The starting design was an antibody Fv set against the strands and loops of a bacterial protein annotated as containing a periplasmic copper-binding NosD beta-helix domain, possibly represented here by one domain alone. All structures were modeled, and every effect on binding is a prediction drawn from them.

Target sequence: MNLLRNSVDNQADGIHLDDVTCPGGSASCVVNGNASHHNFSLPIPCHGITLNGTTGYTLTRNVTFNNGENGFENAGIYLVNGATGNTITNNDSSNNLGFGIAASGIGTSGNNIVNNVALFNTSIPGVYADLGEVSGAGPNTWNDNNTCQTETGTVPPGVCNPGEG

Starting design: VH: QVQLQQWGAGLLKPSETLSLTCAVYGVSISHSLWYWIRQPPGKGLEWIGEILGSGFTDYNPSLKSRVTISVDTSKNQFSLKLSSVTAADTAVYYCAREVKIKKKPYGASYLIWGQGTMVTVSS VL: DIQMTQSPSSLSASVGDRVTITCRASQSIDNVLNWYQQKPGKAPKLLIYAASSLKSGVPSRFSGSGSGTDFTLTISSLQPEDFATYYCQQSLFRPWTFGQGTKLEIK

A model of the two together, with the target as the first chain:
Amino acid sequence: MNLLRNSVDNQADGIHLDDVTCPGGSASCVVNGNASHHNFSLPIPCHGITLNGTTGYTLTRNVTFNNGENGFENAGIYLVNGATGNTITNNDSSNNLGFGIAASGIGTSGNNIVNNVALFNTSIPGVYADLGEVSGAGPNTWNDNNTCQTETGTVPPGVCNPGEG
Amino acid sequence: QVQLQQWGAGLLKPSETLSLTCAVYGVSISHSLWYWIRQPPGKGLEWIGEILGSGFTDYNPSLKSRVTISVDTSKNQFSLKLSSVTAADTAVYYCAREVKIKKKPYGASYLIWGQGTMVTVSS
Amino acid sequence: DIQMTQSPSSLSASVGDRVTITCRASQSIDNVLNWYQQKPGKAPKLLIYAASSLKSGVPSRFSGSGSGTDFTLTISSLQPEDFATYYCQQSLFRPWTFGQGTKLEIK
Repeated sequence: MNLLRNSVDNQADGIHLDDVTCPGGSASCVVNGNASHHNFSLPIPCHGITLNGTTGYTLTRNVTFNNGENGFENAGIYLVNGATGNTITNNDSSNNLGFGIAASGIGTSGNNIVNNVALFNTSIPGVYADLGEVSGAGPNTWNDNNTCQTETGTVPPGVCNPGEG
Repeated sequence: QVQLQQWGAGLLKPSETLSLTCAVYGVSISHSLWYWIRQPPGKGLEWIGEILGSGFTDYNPSLKSRVTISVDTSKNQFSLKLSSVTAADTAVYYCAREVKIKKKPYGASYLIWGQGTMVTVSS
Repeated sequence: DIQMTQSPSSLSASVGDRVTITCRASQSIDNVLNWYQQKPGKAPKLLIYAASSLKSGVPSRFSGSGSGTDFTLTISSLQPEDFATYYCQQSLFRPWTFGQGTKLEIK
């Protein structure tokens, strides 16, 4: 099932995949070229794209920005509740009031998060970051060409490349 | 410095297959999004398609039935094939690399272009 | 798909003139717009990204402005080497789309 070139804004929760498993391969299970931005929902967290228990999806060429409100665990791209075997690559997740890209919760593991840009995120430094692996998530793969300033939780130190200038 | 150098046959007959190659220098092909774009003489720019270094492709719907873009990571090259050409396919063909802007403002990208290859399809 | 409409399609101007080229998007693209210059026989070259940011090495006589749907490229004092075709391009929504181009001729 493919989500191609959608624009989502001003929603209580952006693009949301719940408990979907890609049958037999990733080539037909893509979230590609979407824009999800300016989404917020008080008094709960709000995300640009959520992978909730999702397996075997590829997220690529998505832009997630300006999502969430201060104080909440918002993310541009959020993997949760045992999301596994997903590839998050070549996305731009920036200016979110929380995480840029985060994996959260026990069982949220075996995901490949590489070649992304996540800049200018967070509303609480040290708690949220451009990249986050929190609440018992992991292991996931982070250490290949991500452009970011900050990481938190169990994201390996030094995975962020600060960018070209 | 990242550089793109392209080559391929410039003169084709109708019904032949256009085949172009773009070599990438200065960066691994695995780390970017790669494009083919064409420009008919005296006209504007038209997207043909794009490929990730992992092999995922997305094509212009008007060309999708005739186009194949592929990547060869061992050679750091990507290629274009366009089958069943006609005179309407006469154009300069460019390969290009997406460069993400990694500072303010967020979310923007631009293209770095190869030198171009003129392809003429004879009548 | 986002339609990008440039105006004018062509213009002639003298060295030293101030030239303005406009680009309109069919829906808001925030500031995620690029301007390219293409000289005859050459590939397009980036001038301005993110509507107003000047690419390194581009002369300061070039400037860009706009946000949302309406954008401008301005050359403050036209030089002989500025004759070219200029393209705007949005890079927020996929597929990325180009304006039809503006041909600038020097008198």

Numbering runs sequentially along each chain. Antibody residues are marked VH or VL, and unmarked residues belong to the target.

In CDR-H2, VH Glu50 and VH Asp58 formed salt bridges with Arg61 and Arg5, respectively, while VH Phe56 lay against Val30 and Asn32. CDR-H1 reached Asn145 and Arg61, and CDR-H3 stretched from Phe65 and Asp92 to the target's C-terminal tail. CDR-L3 covered Arg5, Gly33, Ala35, Arg61 and Phe65.

## Variant 1: VH 106 and VL 94

VH Tyr106→Val/VL Arg94→Gln was predicted to be deleterious relative to the starting design, the initial baseline. In CDR-H3, the tyrosine had rested against Phe65 and Asn95, whereas valine reached only Ser94. In CDR-L3, glutamine replaced a close approach of like charges with a hydrogen bond to Arg61, but lost Arg5. The lost packing may have outweighed the electrostatic relief.

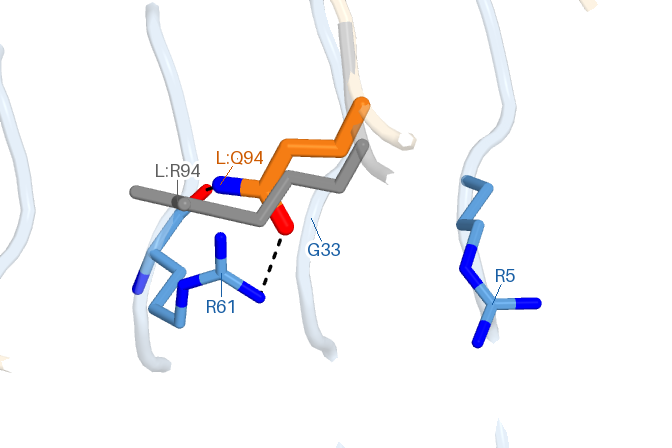
VL Arg94→Gln near Arg5, Gly33 and Arg61, with the old side chain gray, the new one orange and target residues blue. These views use one predicted model apiece and draw its polar contacts as dashes; the description keeps to bonds found in a majority of the models.

## Variant 2: VH 58 and 100

VH Asp58→Arg/VH Lys100→Arg gave much lower predicted affinity, and the variant could not be placed reliably on the target. The first mutation put a positive charge where aspartate had paired with Arg5, a plausible source of repulsion. The second enlarged a CDR-H3 residue that had only grazed Asp92 and Val117. Their effects were not separated.

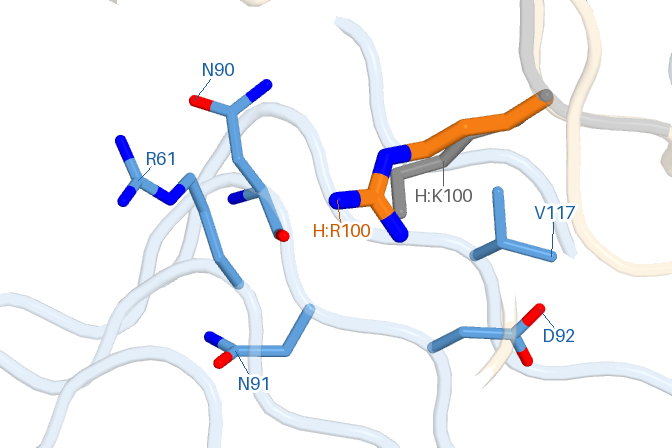
VH Lys100→Arg, overlaid on the earlier pose, near Asn90, Asp92 and Val117.

## Variant 3: VH 31, 56 and 101

VH His31→Tyr/VH Phe56→Asn/VH Ile101→Pro was predicted to be beneficial and became the baseline. In CDR-H1, tyrosine kept histidine's contact with Asn145 and added hydrogen bonds to Asp144 and Asn115. Asparagine exchanged packing against Val30 and Asn32 for hydrogen bonds with Arg61, while neither residue at VH 101 touched the target consistently. The new bonds probably suited this polar surface, although no single mutation could be credited.

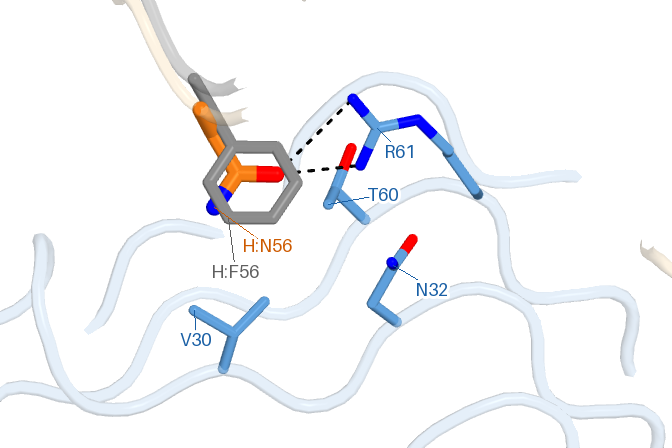
VH Phe56→Asn beside Val30, Asn32, Thr60 and Arg61.

## Variant 4: VH 58

Predicted affinity was lower with VH Asp58→Glu. Both acids formed a salt bridge with Arg5 and a hydrogen bond with Asn32, so the contacts did not explain the loss. The longer, more flexible glutamate may have paid more to hold the same arrangement.

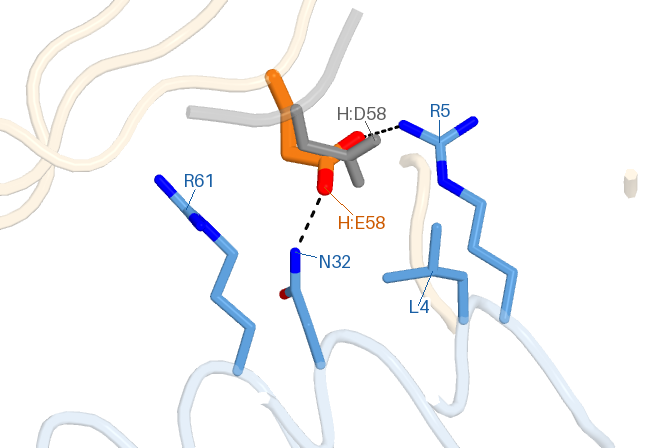
VH Asp58→Glu beside Arg5, Asn32 and Arg61.

## Variant 5: VH 102 and VL 30

VH Lys102→Ala/VL Asp30→Glu raised predicted affinity, and both mutations were carried forward. The lysine had by now only skimmed the target's tail, whereas alanine settled against Gly163 and formed a main-chain hydrogen bond with Glu164. In CDR-L1, glutamate made fuller contact with Phe65 than aspartate had, and elsewhere VH Tyr106 gained a hydrogen bond to Asn95. A closer fit at either mutated site could have contributed.

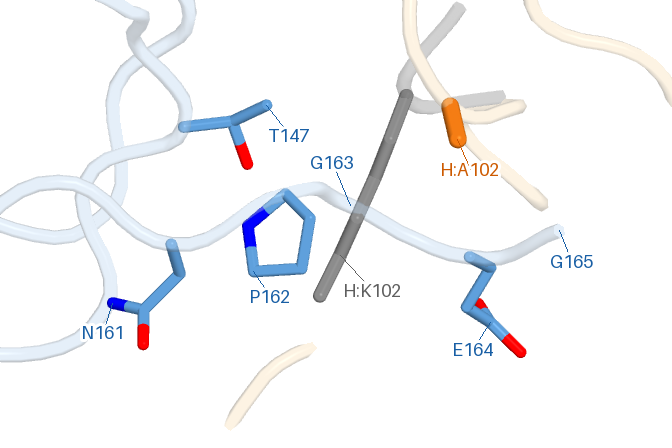
VH Lys102→Ala beside the target's tail, including Gly163, Glu164 and Gly165.

## Variant 6: VL 30

VL Glu30→Trp was predicted to be deleterious. The indole lay against His37 and His38 instead of Phe65. VL Phe93 also lost contact with Phe65, VH Tyr106 its bond to Asn95, and VH Trp47 its contact with Arg5. The bulky ring seemed to gain new surface at its neighbors' expense.

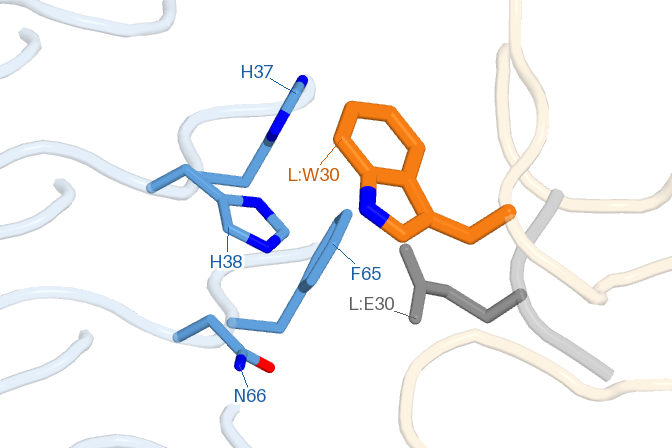
VL Glu30→Trp near His37, His38 and Phe65.

## Variant 7: VH 107

With VH Gly107→Leu, predicted affinity was higher, and the baseline advanced. Glycine had offered a backbone hydrogen bond to Asp92, whereas leucine lay against both Asp92 and Phe65. Elsewhere in CDR-H3, VH Lys100 gained a salt bridge with Asp92, VH Lys104 met Phe120, and VH Tyr106 bonded to Asn66, although contacts with Glu164 were lost. Covering the Phe65 ring with an aliphatic side chain probably helped seat the loop.

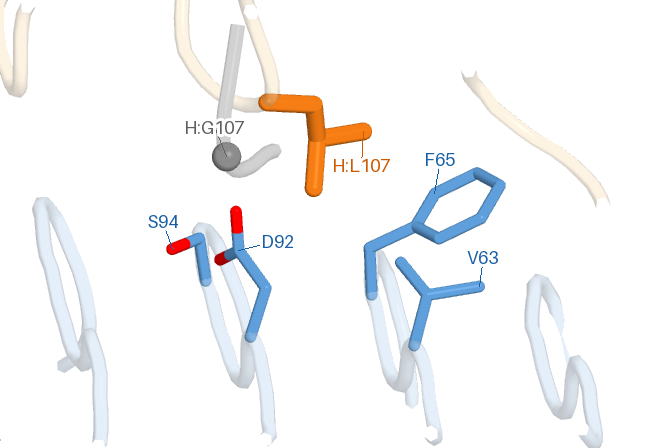
VH Gly107→Leu beside Val63, Phe65, Asp92 and Ser94.

## Variant 8: VH 52 and VL 92

VH Leu52→Thr/VL Leu92→Trp was predicted to be strongly deleterious. The Fv adopted a different pose, with threonine hydrogen-bonded to Asp144 and tryptophan against Arg61. The original leucines had contacted Asn90 from CDR-H2 and the hydrophobic Val63–Phe65 patch from CDR-L3. Either may have helped fix the antibody's orientation.

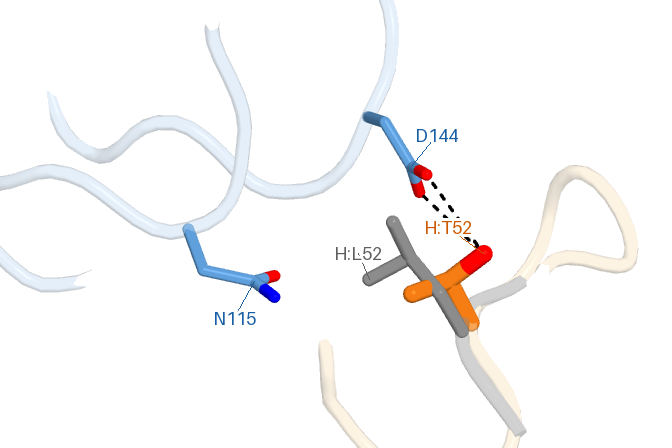
VH Leu52→Thr near Asn115 and Asp144, with the old binder overlaid on the new pose.

## Variant 9: VH 56, 101 and 107

VH Asn56→Phe/VH Pro101→Val/VH Leu107→Gly lowered predicted affinity. Phenylalanine met Val30 and Thr60 but retained only the backbone hydrogen bonding with Arg61, and valine contacted Glu164 where proline had met Gly165. Glycine gave up leucine's packing against Phe65 and Asp92, and the VH Lys100 salt bridge disappeared. Undoing the leucine's earlier gain might alone have accounted for the decline.

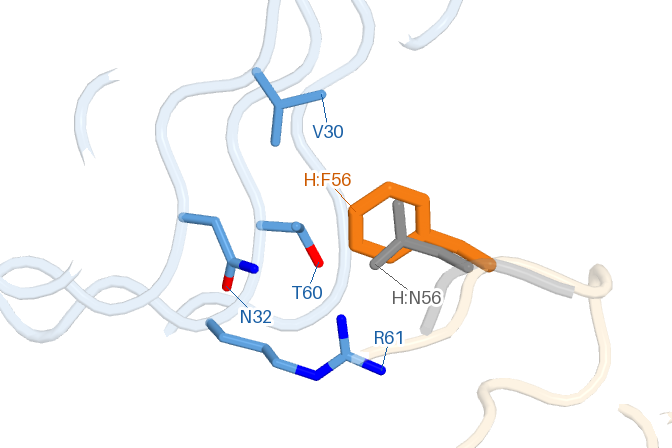
VH Asn56→Phe beside Val30, Asn32, Thr60 and Arg61.

## Variant 10: VH 106 and VL 30

Predicted affinity was much lower for VH Tyr106→Ser/VL Glu30→Ala. Tyrosine had hydrogen-bonded to Asn66 and Asn95 while lying against Ser94 and Phe120, but serine merely brushed Asp92 and Asn95. Alanine lost glutamate's contact with Phe65. Both replacements were apparently too short to span the gap to the target.

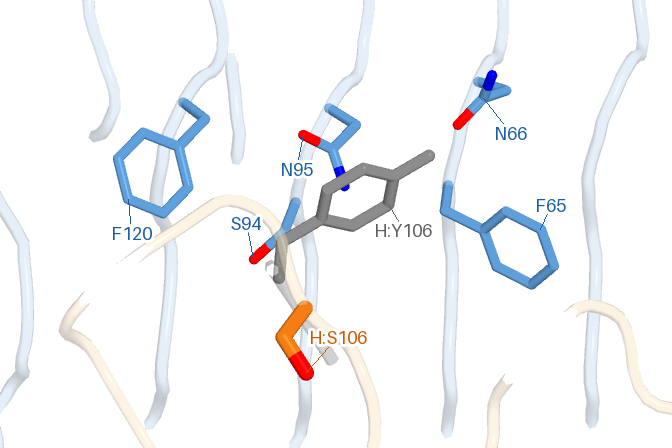
VH Tyr106→Ser near Asn66, Ser94, Asn95 and Phe120.

## Variant 11: VH 107 and VL 30

VH Leu107→Gly/VL Glu30→Tyr was predicted to be deleterious. Tyrosine reached His37 and His38 while keeping Phe65, and glycine recovered its backbone bond to Asp92. However, the leucine's packing vanished, along with the CDR-H3 links it had brought to Asp92, Phe120 and Asn66. Any benefit from the aromatic ring was apparently too small to compensate.

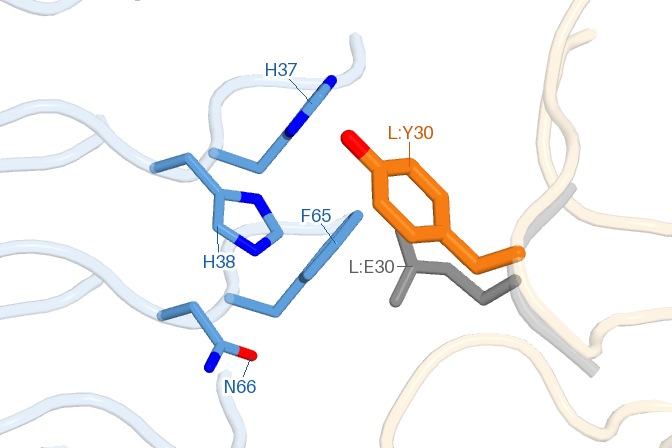
VL Glu30→Tyr near His37, His38 and Phe65.

## Variant 12: VH 50, 56 and 58

VH Glu50→Leu/VH Asn56→Ile/VH Asp58→Gly sharply reduced predicted affinity and yielded no dependable model of the complex. The replaced CDR-H2 residues had supplied salt bridges to Arg61 and Arg5 and hydrogen bonds to Arg61 and Asn32. Their replacements had no polar side chains, which probably left the target's arginines without suitable partners.

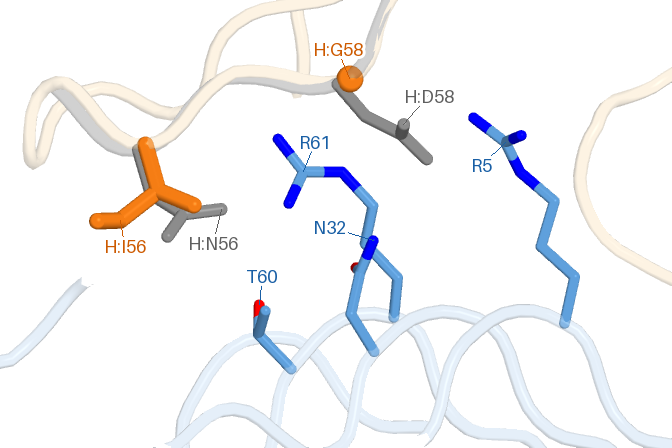
VH Asn56→Ile/VH Asp58→Gly, overlaid on the earlier pose, near Arg5, Asn32 and Arg61.

## Variant 13: VH 31 and 107

For VH Tyr31→Arg/VH Leu107→Gly, predicted affinity was lower. Arginine formed a salt bridge with Asp144 but gave up tyrosine's broad contact across Asn115, Asp144 and Asn145. Glycine again traded leucine's packing for a backbone bond to Asp92. Because that reversion was expected to be costly in itself, the arginine's effect remained unresolved.

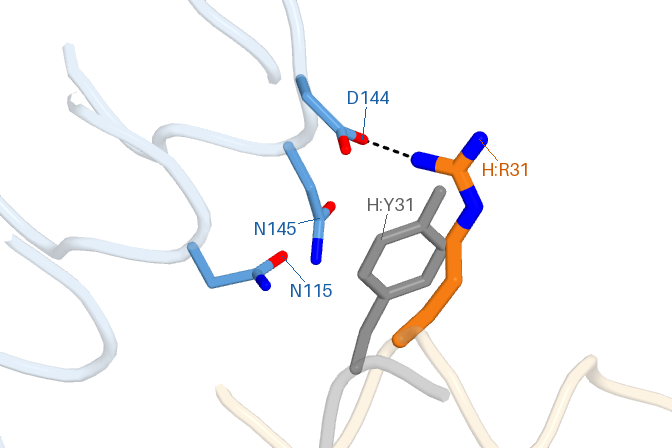
VH Tyr31→Arg beside Asn115, Asp144 and Asn145.

## Variant 14: VL 93

VL Phe93→Ser alone was predicted to be strongly deleterious, leaving the binding mode uncertain. This CDR-L3 phenylalanine had rested on Ala35, whose small side chain leaves room for a ring to lie against the strand. Serine could not cover that surface, and the size of the loss suggested that the ring served as an anchor.

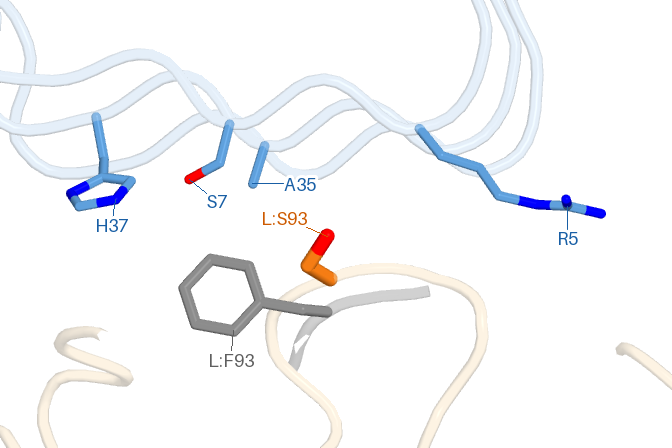
VL Phe93→Ser near Arg5, Ser7, Ala35 and His37.

## Variant 15: VH 50 and 57

VH Glu50→Asp/VH Thr57→Glu was predicted to be beneficial and became the baseline. Aspartate preserved the salt bridge with Arg61 without glutamate's packing, while VH 57 remained at the fringe of that arginine. VH Leu33 gained contact with Asn90. Extra negative charge near Arg61 may have helped, but these modest changes did not clearly explain the gain.

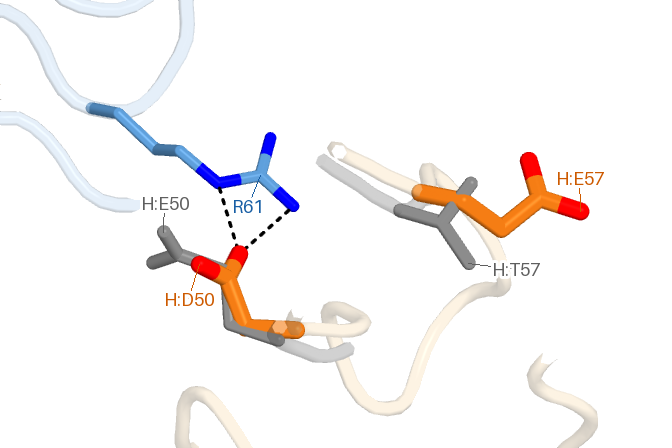
VH Glu50→Asp/VH Thr57→Glu beside Arg61.

## Variant 16: VH 30 and 97

VH Ser30→Arg/VH Arg97→Tyr led to lower predicted affinity. In CDR-H1, serine had lightly touched Asn115, and its replacement found no lasting partner. At the base of CDR-H3, tyrosine abolished a salt bridge with Glu164 and offered no stable contact in return. Losing that charge pair was the more evident explanation, though it was not tested alone.

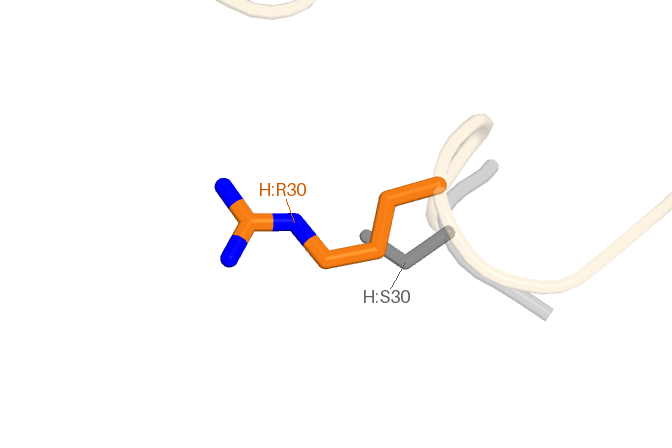
VH Ser30→Arg, with no target residue close enough to be drawn.

## Variant 17: VH 31 and VL 94

VH Tyr31→Asn/VL Arg94→Trp was predicted to be strongly deleterious. Asparagine kept the backbone hydrogen bond with Asn115 but no longer reached Asp144 or Asn145. Tryptophan retained Gly33 and exchanged Arg5 for Arg61, while VH Tyr106 lost its bonds to Asn66 and Asn95. The penalty may therefore have been spread across several loops.

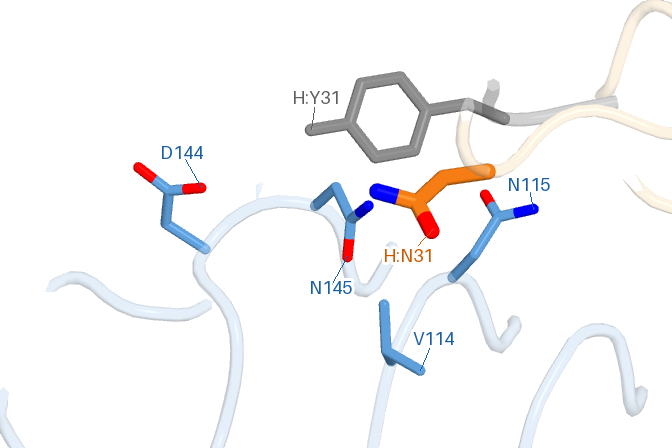
VH Tyr31→Asn beside Asn115, Asp144 and Asn145.

## The resulting design and the target's preferences

Variant 15 was the best design overall, with a confidently modeled interface and much higher predicted affinity than the start. It carried VH His31→Tyr/Glu50→Asp/Phe56→Asn/Thr57→Glu/Ile101→Pro/Lys102→Ala/Gly107→Leu and VL Asp30→Glu.

Final design: VH: QVQLQQWGAGLLKPSETLSLTCAVYGVSISYSLWYWIRQPPGKGLEWIGDILGSGNEDYNPSLKSRVTISVDTSKNQFSLKLSSVTAADTAVYYCAREVKPAKKPYLASYLIWGQGTMVTVSS VL: DIQMTQSPSSLSASVGDRVTITCRASQSIENVLNWYQQKPGKAPKLLIYAASSLKSGVPSRFSGSGSGTDFTLTISSLQPEDFATYYCQQSLFRPWTFGQGTKLEIK

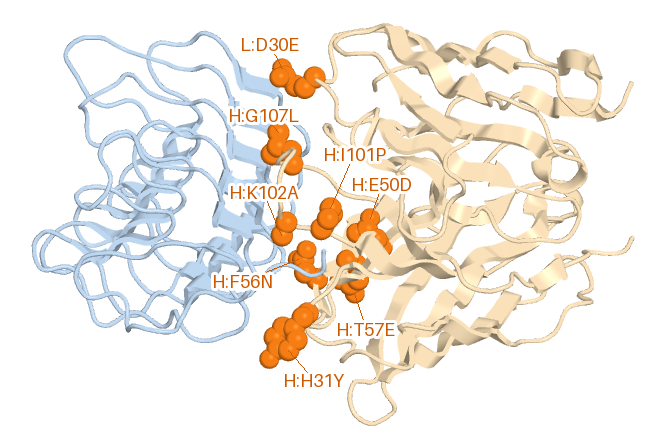
The final complex, with the target pale blue, the binder pale orange and side chains differing from the start as orange spheres.

The predictions favored a polar, acidic CDR-H2 opposite the target's arginines, with VH Asp50 and VH Asn56 engaging Arg61 and VH Asp58 engaging Arg5. Basic side chains suited the target's acids, with VH Lys100 facing Asp92 and VH Arg97 facing Glu164. Hydrophobic coverage came from VL Phe93 on Ala35 and from VL Leu92 and VH Leu107 around Phe65, flanked by VL Glu30. Tyrosines at VH 31 and VH 106 combined broad packing with hydrogen bonds to the target's polar loops.

Single mutations supported VH Asp58, VH Leu107, VL Glu30 and VL Phe93 over the alternatives tested alone, while the other preferences rested on combined changes. The predictions argued against removing or reversing the CDR-H2 charges, lengthening VH Asp58, shrinking the aromatic anchors or VH Leu107, and placing tryptophan at VL 30 or, less certainly, at VL 92 or VL 94.